Researcher: The target is a bacteriocin immunity protein from Eubacteriales: MNNSTWKSDPRLHAMDASKIALLASFADELASTPENERMRAFLNLNQKLQKESISFSADEKELLFDVLCESLSPPERQKAEMIRRLAGRLR

The starting minibinder is: KSSIILSLIIFIYIQDFGEAAEEALKEAAEEGVEEERFDYAFYLALKKTGNDDEAEEFKEIFKQQ

Co-folded model of the target and the binder:
Amino acid sequence: MNNSTWKSDPRLHAMDASKIALLASFADELASTPENERMRAFLNLNQKLQKESISFSADEKELLFDVLCESLSPPERQKAEMIRRLAGRLR
Amino acid sequence: KSSIILSLIIFIYIQDFGEAAEEALKEAAEEGVEEERFDYAFYLALKKTGNDDEAEEFKEIFKQQ
């Protein structure tokens, strides 16, 4: 029921372990980064993934969404569902 | 309190915007926003891809009290 619970969810065993490790490392980085610097960390990782041609497939995003949403409050879940819906309408 | 989990969700989906995501993230980081504003970056990505109606719908959600 907290940030670390999703990392051990058995459903993630079906997903590329290196991508799970990358997300877990990013979550830990955000937790240790002052709030006014987190956007810069977000940008830096986005640029790294683009440079390395690393992306999440539709199936991987669906799996991650299901796992991650279990840790969200109702207002946060509403935002997450909006994000998924709007991104799904693009291409 | 910001939600790290919600930030991860935004991260995995914002990549669907391609180059617009990078431009949106750069703009959000440069506007002197000192708080975690991953929602704002997602809003900008919608605007930069011509999804103005969707961006306004999203903006309503992230500004609600």

Modeller: All structures and binding outcomes here are computed predictions, not measurements.

Researcher: How would you describe the impact of E22D+F42A on binding?

Modeller: Negative, by prediction. The shorter Asp22 loses Glu22's hydrogen bond to the target's Gln47, and Ala42 gives up Phe42's contact with target Ile83 and Leu86. Either loss could be responsible. The starting design remains the running best.

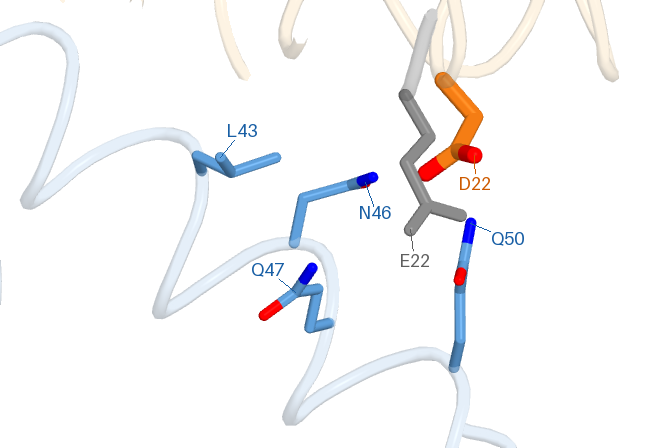
E22D beside target Leu43, Asn46, Gln47 and Gln50, with the old side chain gray, the new one orange and target residues blue. In every panel, a dashed line is a polar contact in that particular model; some don't hold up in repeat predictions, and the text doesn't count them.

Researcher: Briefly: E22R+L46Y and binding?

Modeller: Predicted to impair it. Arg22 lies against target Gln50, abandoning the Gln47 hydrogen bond. Tyr46 keeps target Leu86 and adds Leu90, but that apparently cannot offset the lost bond and the reduced packing by binder Leu25, Lys26 and Phe38.

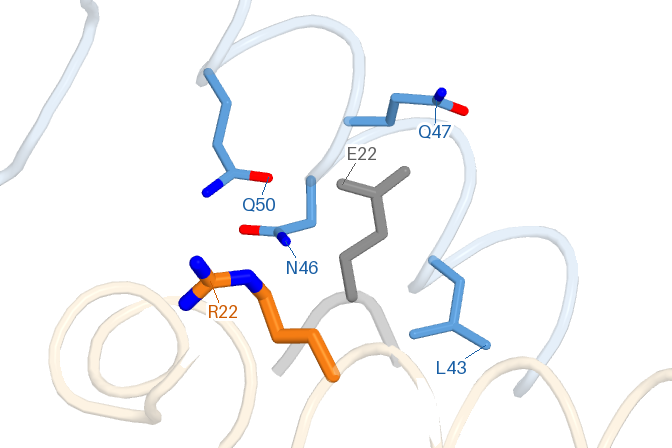
E22R with target Leu43, Asn46, Gln47 and Gln50.

Researcher: Would L8M+A29I make binding worse or better?

Modeller: Neither, as modelled. Met8 trades target Phe26 for Leu23, one hydrophobic neighbour for another. Ile29 reaches target Met39, Arg40 and Leu43, where alanine made little contact, yet there is no net benefit, so neither substitution is kept.

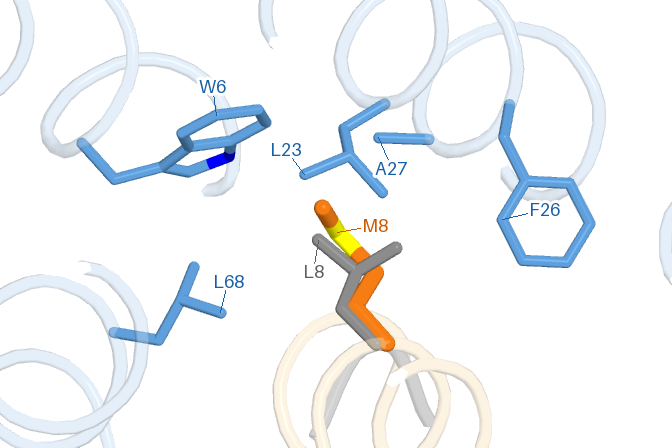
L8M among target Trp6, Leu23, Phe26, Ala27 and Leu68.

Researcher: Is L8M+F42D+F58Y likely to hurt the interaction?

Modeller: Yes, the predicted loss is large. Met8 makes the same trade as before, Asp42 loses phenylalanine's packing against target Ile83 and Leu86, and Tyr58 also loses Ile83. Putting a charge beside that hydrophobic patch is a plausible cause, though this mutant doesn't isolate it.

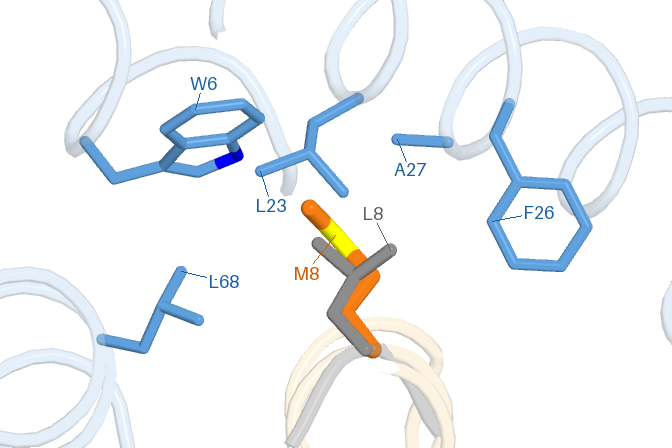
L8M with target Trp6, Leu23, Phe26, Ala27 and Leu68.

Researcher: How does G18V+E54Q+F58M compare with the running best?

Modeller: Its predicted affinity falls short. Gln54 replaces a salt bridge to target Arg89 with a hydrogen bond to its backbone. Met58 keeps target Leu86 but loses Met82 and Ile83, suggesting it covers less than the ring did. Position 18 only grazes target Gln50 either way.

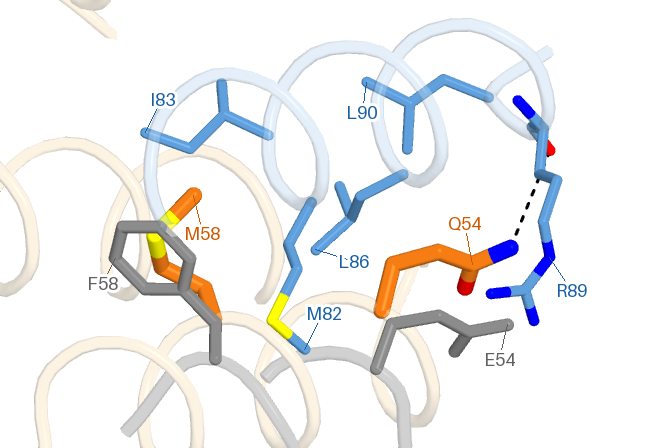
E54Q+F58M beside target Met82, Ile83, Leu86, Arg89 and Leu90.

Researcher: What impact does A41Y+E57L have?

Modeller: A negative one on predicted binding. Leu57 rests against target Arg89 but forfeits glutamate's salt bridge to Arg85 and contact with Met82. Tyr41 finds no lasting partner, and binder Glu22 loses its bond to target Gln47.

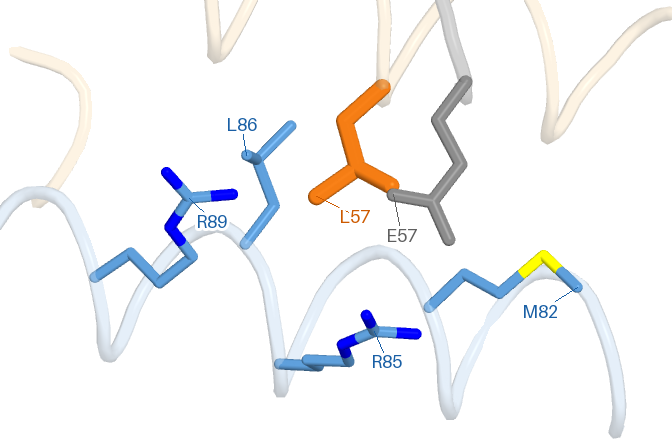
E57L with target Met82, Arg85, Leu86 and Arg89.

Researcher: In short, I4H+L25Y+N51E and binding?

Modeller: Expected to weaken it. The more polar His4 loses isoleucine's contact with target Ala27. However, Tyr25 adds target Met39 and Glu51 settles against target Leu90, so the contacts don't clearly explain the decline.

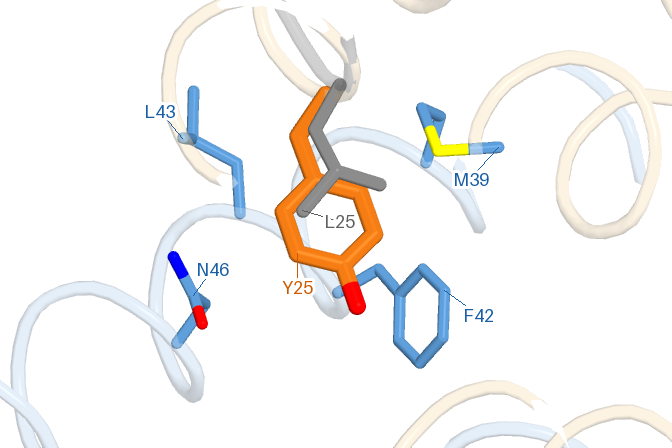
L25Y among target Met39, Phe42, Leu43 and Asn46.

Researcher: Would binding be better or worse with Q15L+D16W+F42W?

Modeller: Worse, in the prediction. Leu15 gains packing against target Leu49 and Phe56, and Trp42 swaps target Leu86 for Ala87. But Trp16 loses the salt bridge to target Lys61, and binder Leu8 loses target Trp6, Ala27 and Leu68. The bulky rings may unseat the binder's first helix.

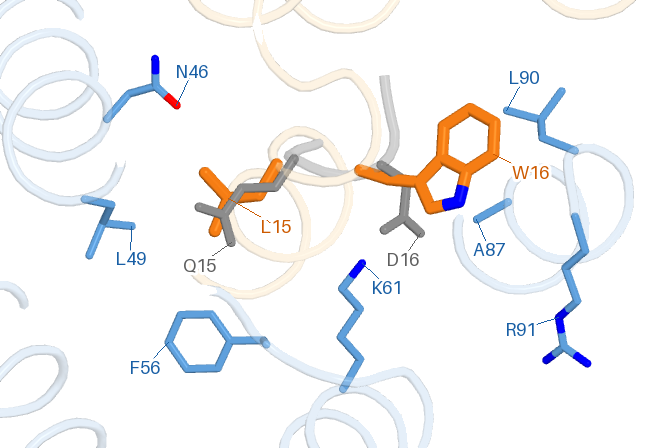
Q15L+D16W with target residues including Leu49, Phe56, Lys61 and Arg91.

Researcher: Could E22T+F38D hurt the interaction?

Modeller: No, it is predicted to stay about the same, and neither substitution is kept. Thr22 hydrogen-bonds to target Asn46 instead of Gln47. Asp38 retains target Phe42 but loses Leu30, Arg38 and Met39. New contacts, from binder Gln15 to Asn46 and binder Arg37 to Met39, may compensate.

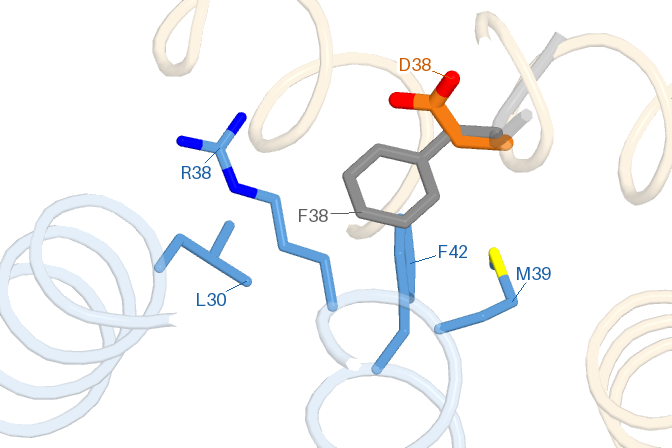
F38D beside target Leu30, Arg38, Met39 and Phe42.

Researcher: How does I9K+L25M compare in affinity?

Modeller: It is predicted to fall far short of the running best. Ile9 nestles among target Phe65, Leu68 and Ala80, which Lys9 only brushes. A charge in that nonpolar pocket is the likelier culprit, since Met25 keeps leucine's contacts and adds target Met39.

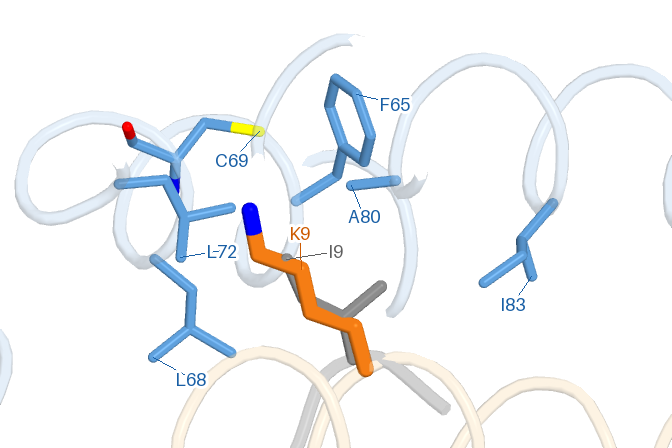
I9K with target residues including Phe65, Leu68 and Ala80.

Researcher: How would you describe the effect of F42Y+F58Y?

Modeller: Negligible, as computed. Tyr42 loses target Leu86 and Tyr58 loses target Met82, but both still touch Ile83. Retaining the rings probably keeps this patch covered. The starting design is still the running best.

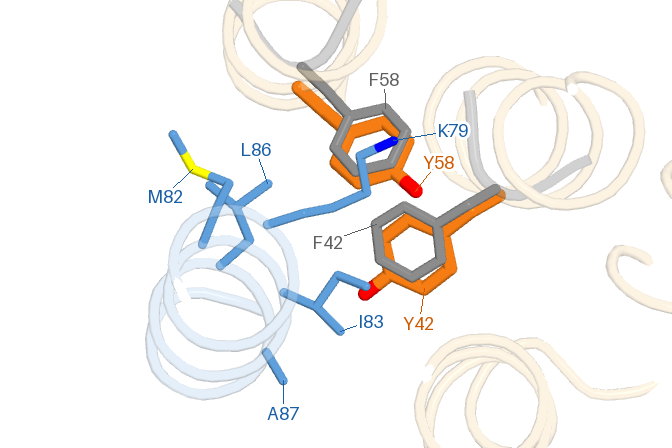
F42Y+F58Y beside target Lys79, Met82, Ile83, Leu86 and Ala87.

Researcher: Briefly: E54D+I61F and binding?

Modeller: Predicted to improve it, so this becomes the running best. Asp54, though shorter, preserves the salt bridge to target Arg89. Phe61 keeps target Lys79 and Met82 and extends to Gln78, while binder Asp16 gains a salt bridge to target Arg91. Broader packing with charge pairing intact may explain the gain.

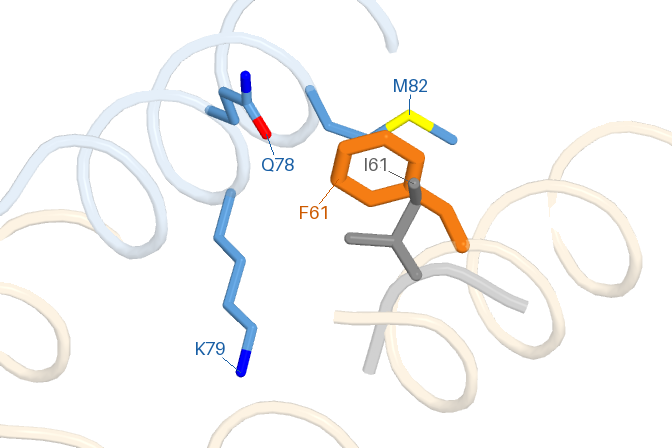
I61F with target Gln78, Lys79 and Met82.

Researcher: Would adding L25I+N51M make binding worse or better?

Modeller: Better, as modelled, and both are carried forward. Ile25 holds target Phe42, Leu43 and Asn46 and adds Met39. Met51 lies along target Arg89 and Leu90, where asparagine only skimmed Leu90. Tyr25 and Met25 also reached Met39 in poorer mutants, so that contact alone guarantees nothing.

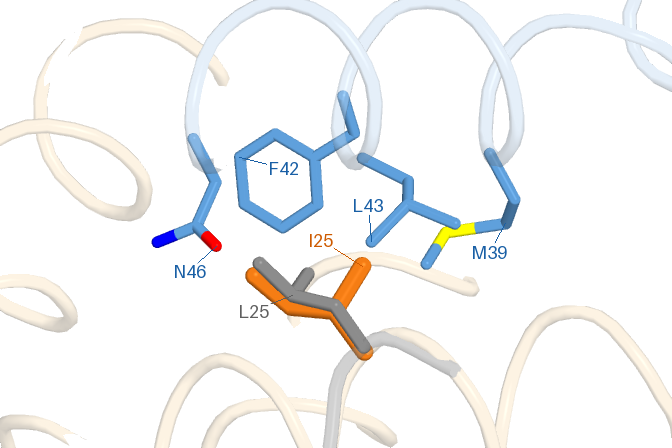
L25I among target Met39, Phe42, Leu43 and Asn46.

Researcher: Is D16M+A41L likely to harm the interaction?

Modeller: Yes, the prediction is weaker binding. Met16 touches target Lys61 and Ala87 but cannot form aspartate's salt bridge to the lysine. Leu41 packs more closely against target Met39 and Phe42, while binder Glu22 loses its bond to target Gln47. The polar losses seem to outweigh the added packing.

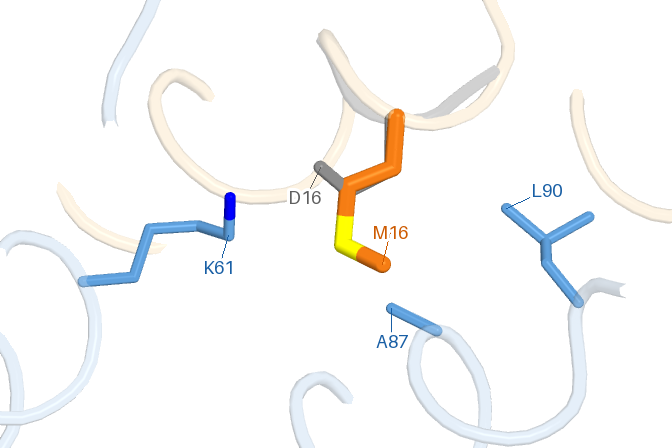
D16M beside target Lys61, Ala87 and Leu90.

Researcher: Where does I4K+I9L+F58V stand against the running best?

Modeller: Below it in predicted affinity. Lys4 loses target Ala27 and Leu30, Leu9 exchanges target Ala80 for Phe65, and the smaller Val58 loses target Leu86. Reduced hydrophobic coverage is a reasonable explanation, though the blame can't be divided.

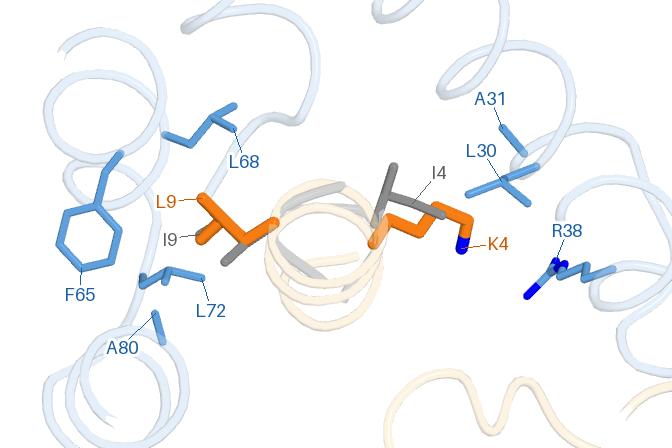
I4K+I9L with target residues including Leu30, Ala31, Phe65, Leu68 and Ala80.

Researcher: What is the impact of S7K+A29K+E36D?

Modeller: Positive for predicted binding, making this the running best. Lys7 leans on target Leu30, which serine hardly reached, and Lys29 adds target Arg40 to its Met39 contact. Asp36 forms a salt bridge with target Arg38, whereas Glu36 was scarcely engaged. These gains apparently outweigh having like charges nearby: target Arg40 by Lys29, and target Glu35 by Asp36.

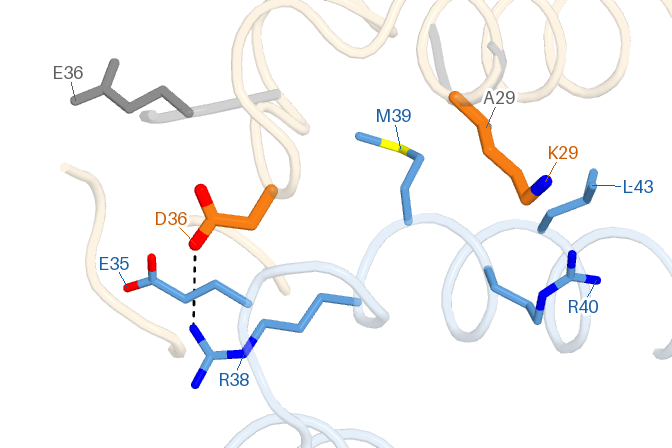
A29K+E36D with target Glu35, Arg38, Met39, Arg40 and Leu43, the old binder overlaid on the new pose.

Researcher: In short, S2L+Q65N and binding?

Modeller: No appreciable effect is predicted, so neither is kept. Leu2 loses serine's faint contact with target Glu76, and Asn65 only grazes target Lys79. Both sit at the binder's ends, probably too peripheral to matter much.

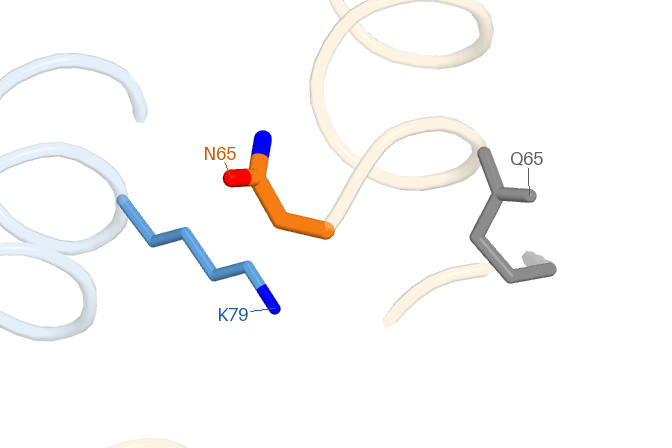
Q65N near target Lys79, the old binder overlaid on the new pose.

Researcher: Which design is best overall?

Modeller: The one carrying S7K+L25I+A29K+E36D+N51M+E54D+I61F. It is predicted to bind far better than the start, with a confidently modelled interface: KSSIILKLIIFIYIQDFGEAAEEAIKEAKEEGVEEDRFDYAFYLALKKTGMDDDAEEFKEFFKQQ

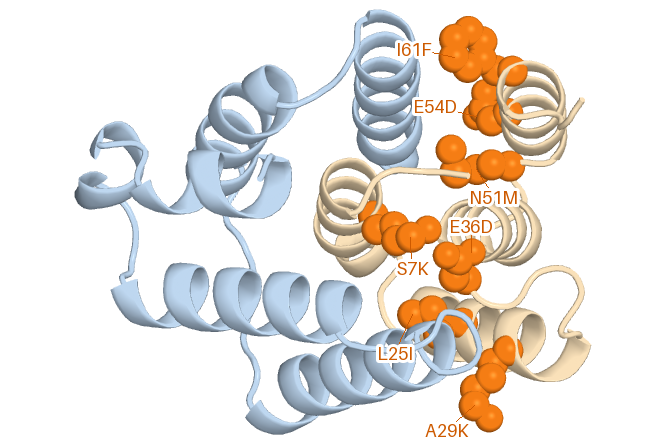
The final complex, with the target pale blue, the binder pale orange and side chains that differ from the start as orange spheres.

Researcher: What does this target want from a binder?

Modeller: The predictions favor a hydrophobic first helix, with Ile4, Ile5, Leu8, Ile9, Phe11, Ile12 and Tyr13 against a target surface that includes Trp6, Leu23, Phe26, Ala27, Phe65 and Leu68. They favor aromatic rings at binder positions 42, 58 and 61, covering target Met82, Ile83 and Leu86, along with nonpolar Ile25 and Met51.

Around that core, they favor acidic side chains at binder positions 16, 36, 54 and 57, paired with target Lys61, Arg38, Arg89 and Arg85 respectively, and a hydrogen-bonding residue at 22. Lysines at binder positions 7 and 29 add packing in the best design.

Because the substitutions came in groups, individual roles remain inferences. Still, the predictions argue against charge at binder positions 9 and 42, polar replacements at 4, shrinking the rings at 42 and 58, and trading salt bridges for hydrophobic bulk.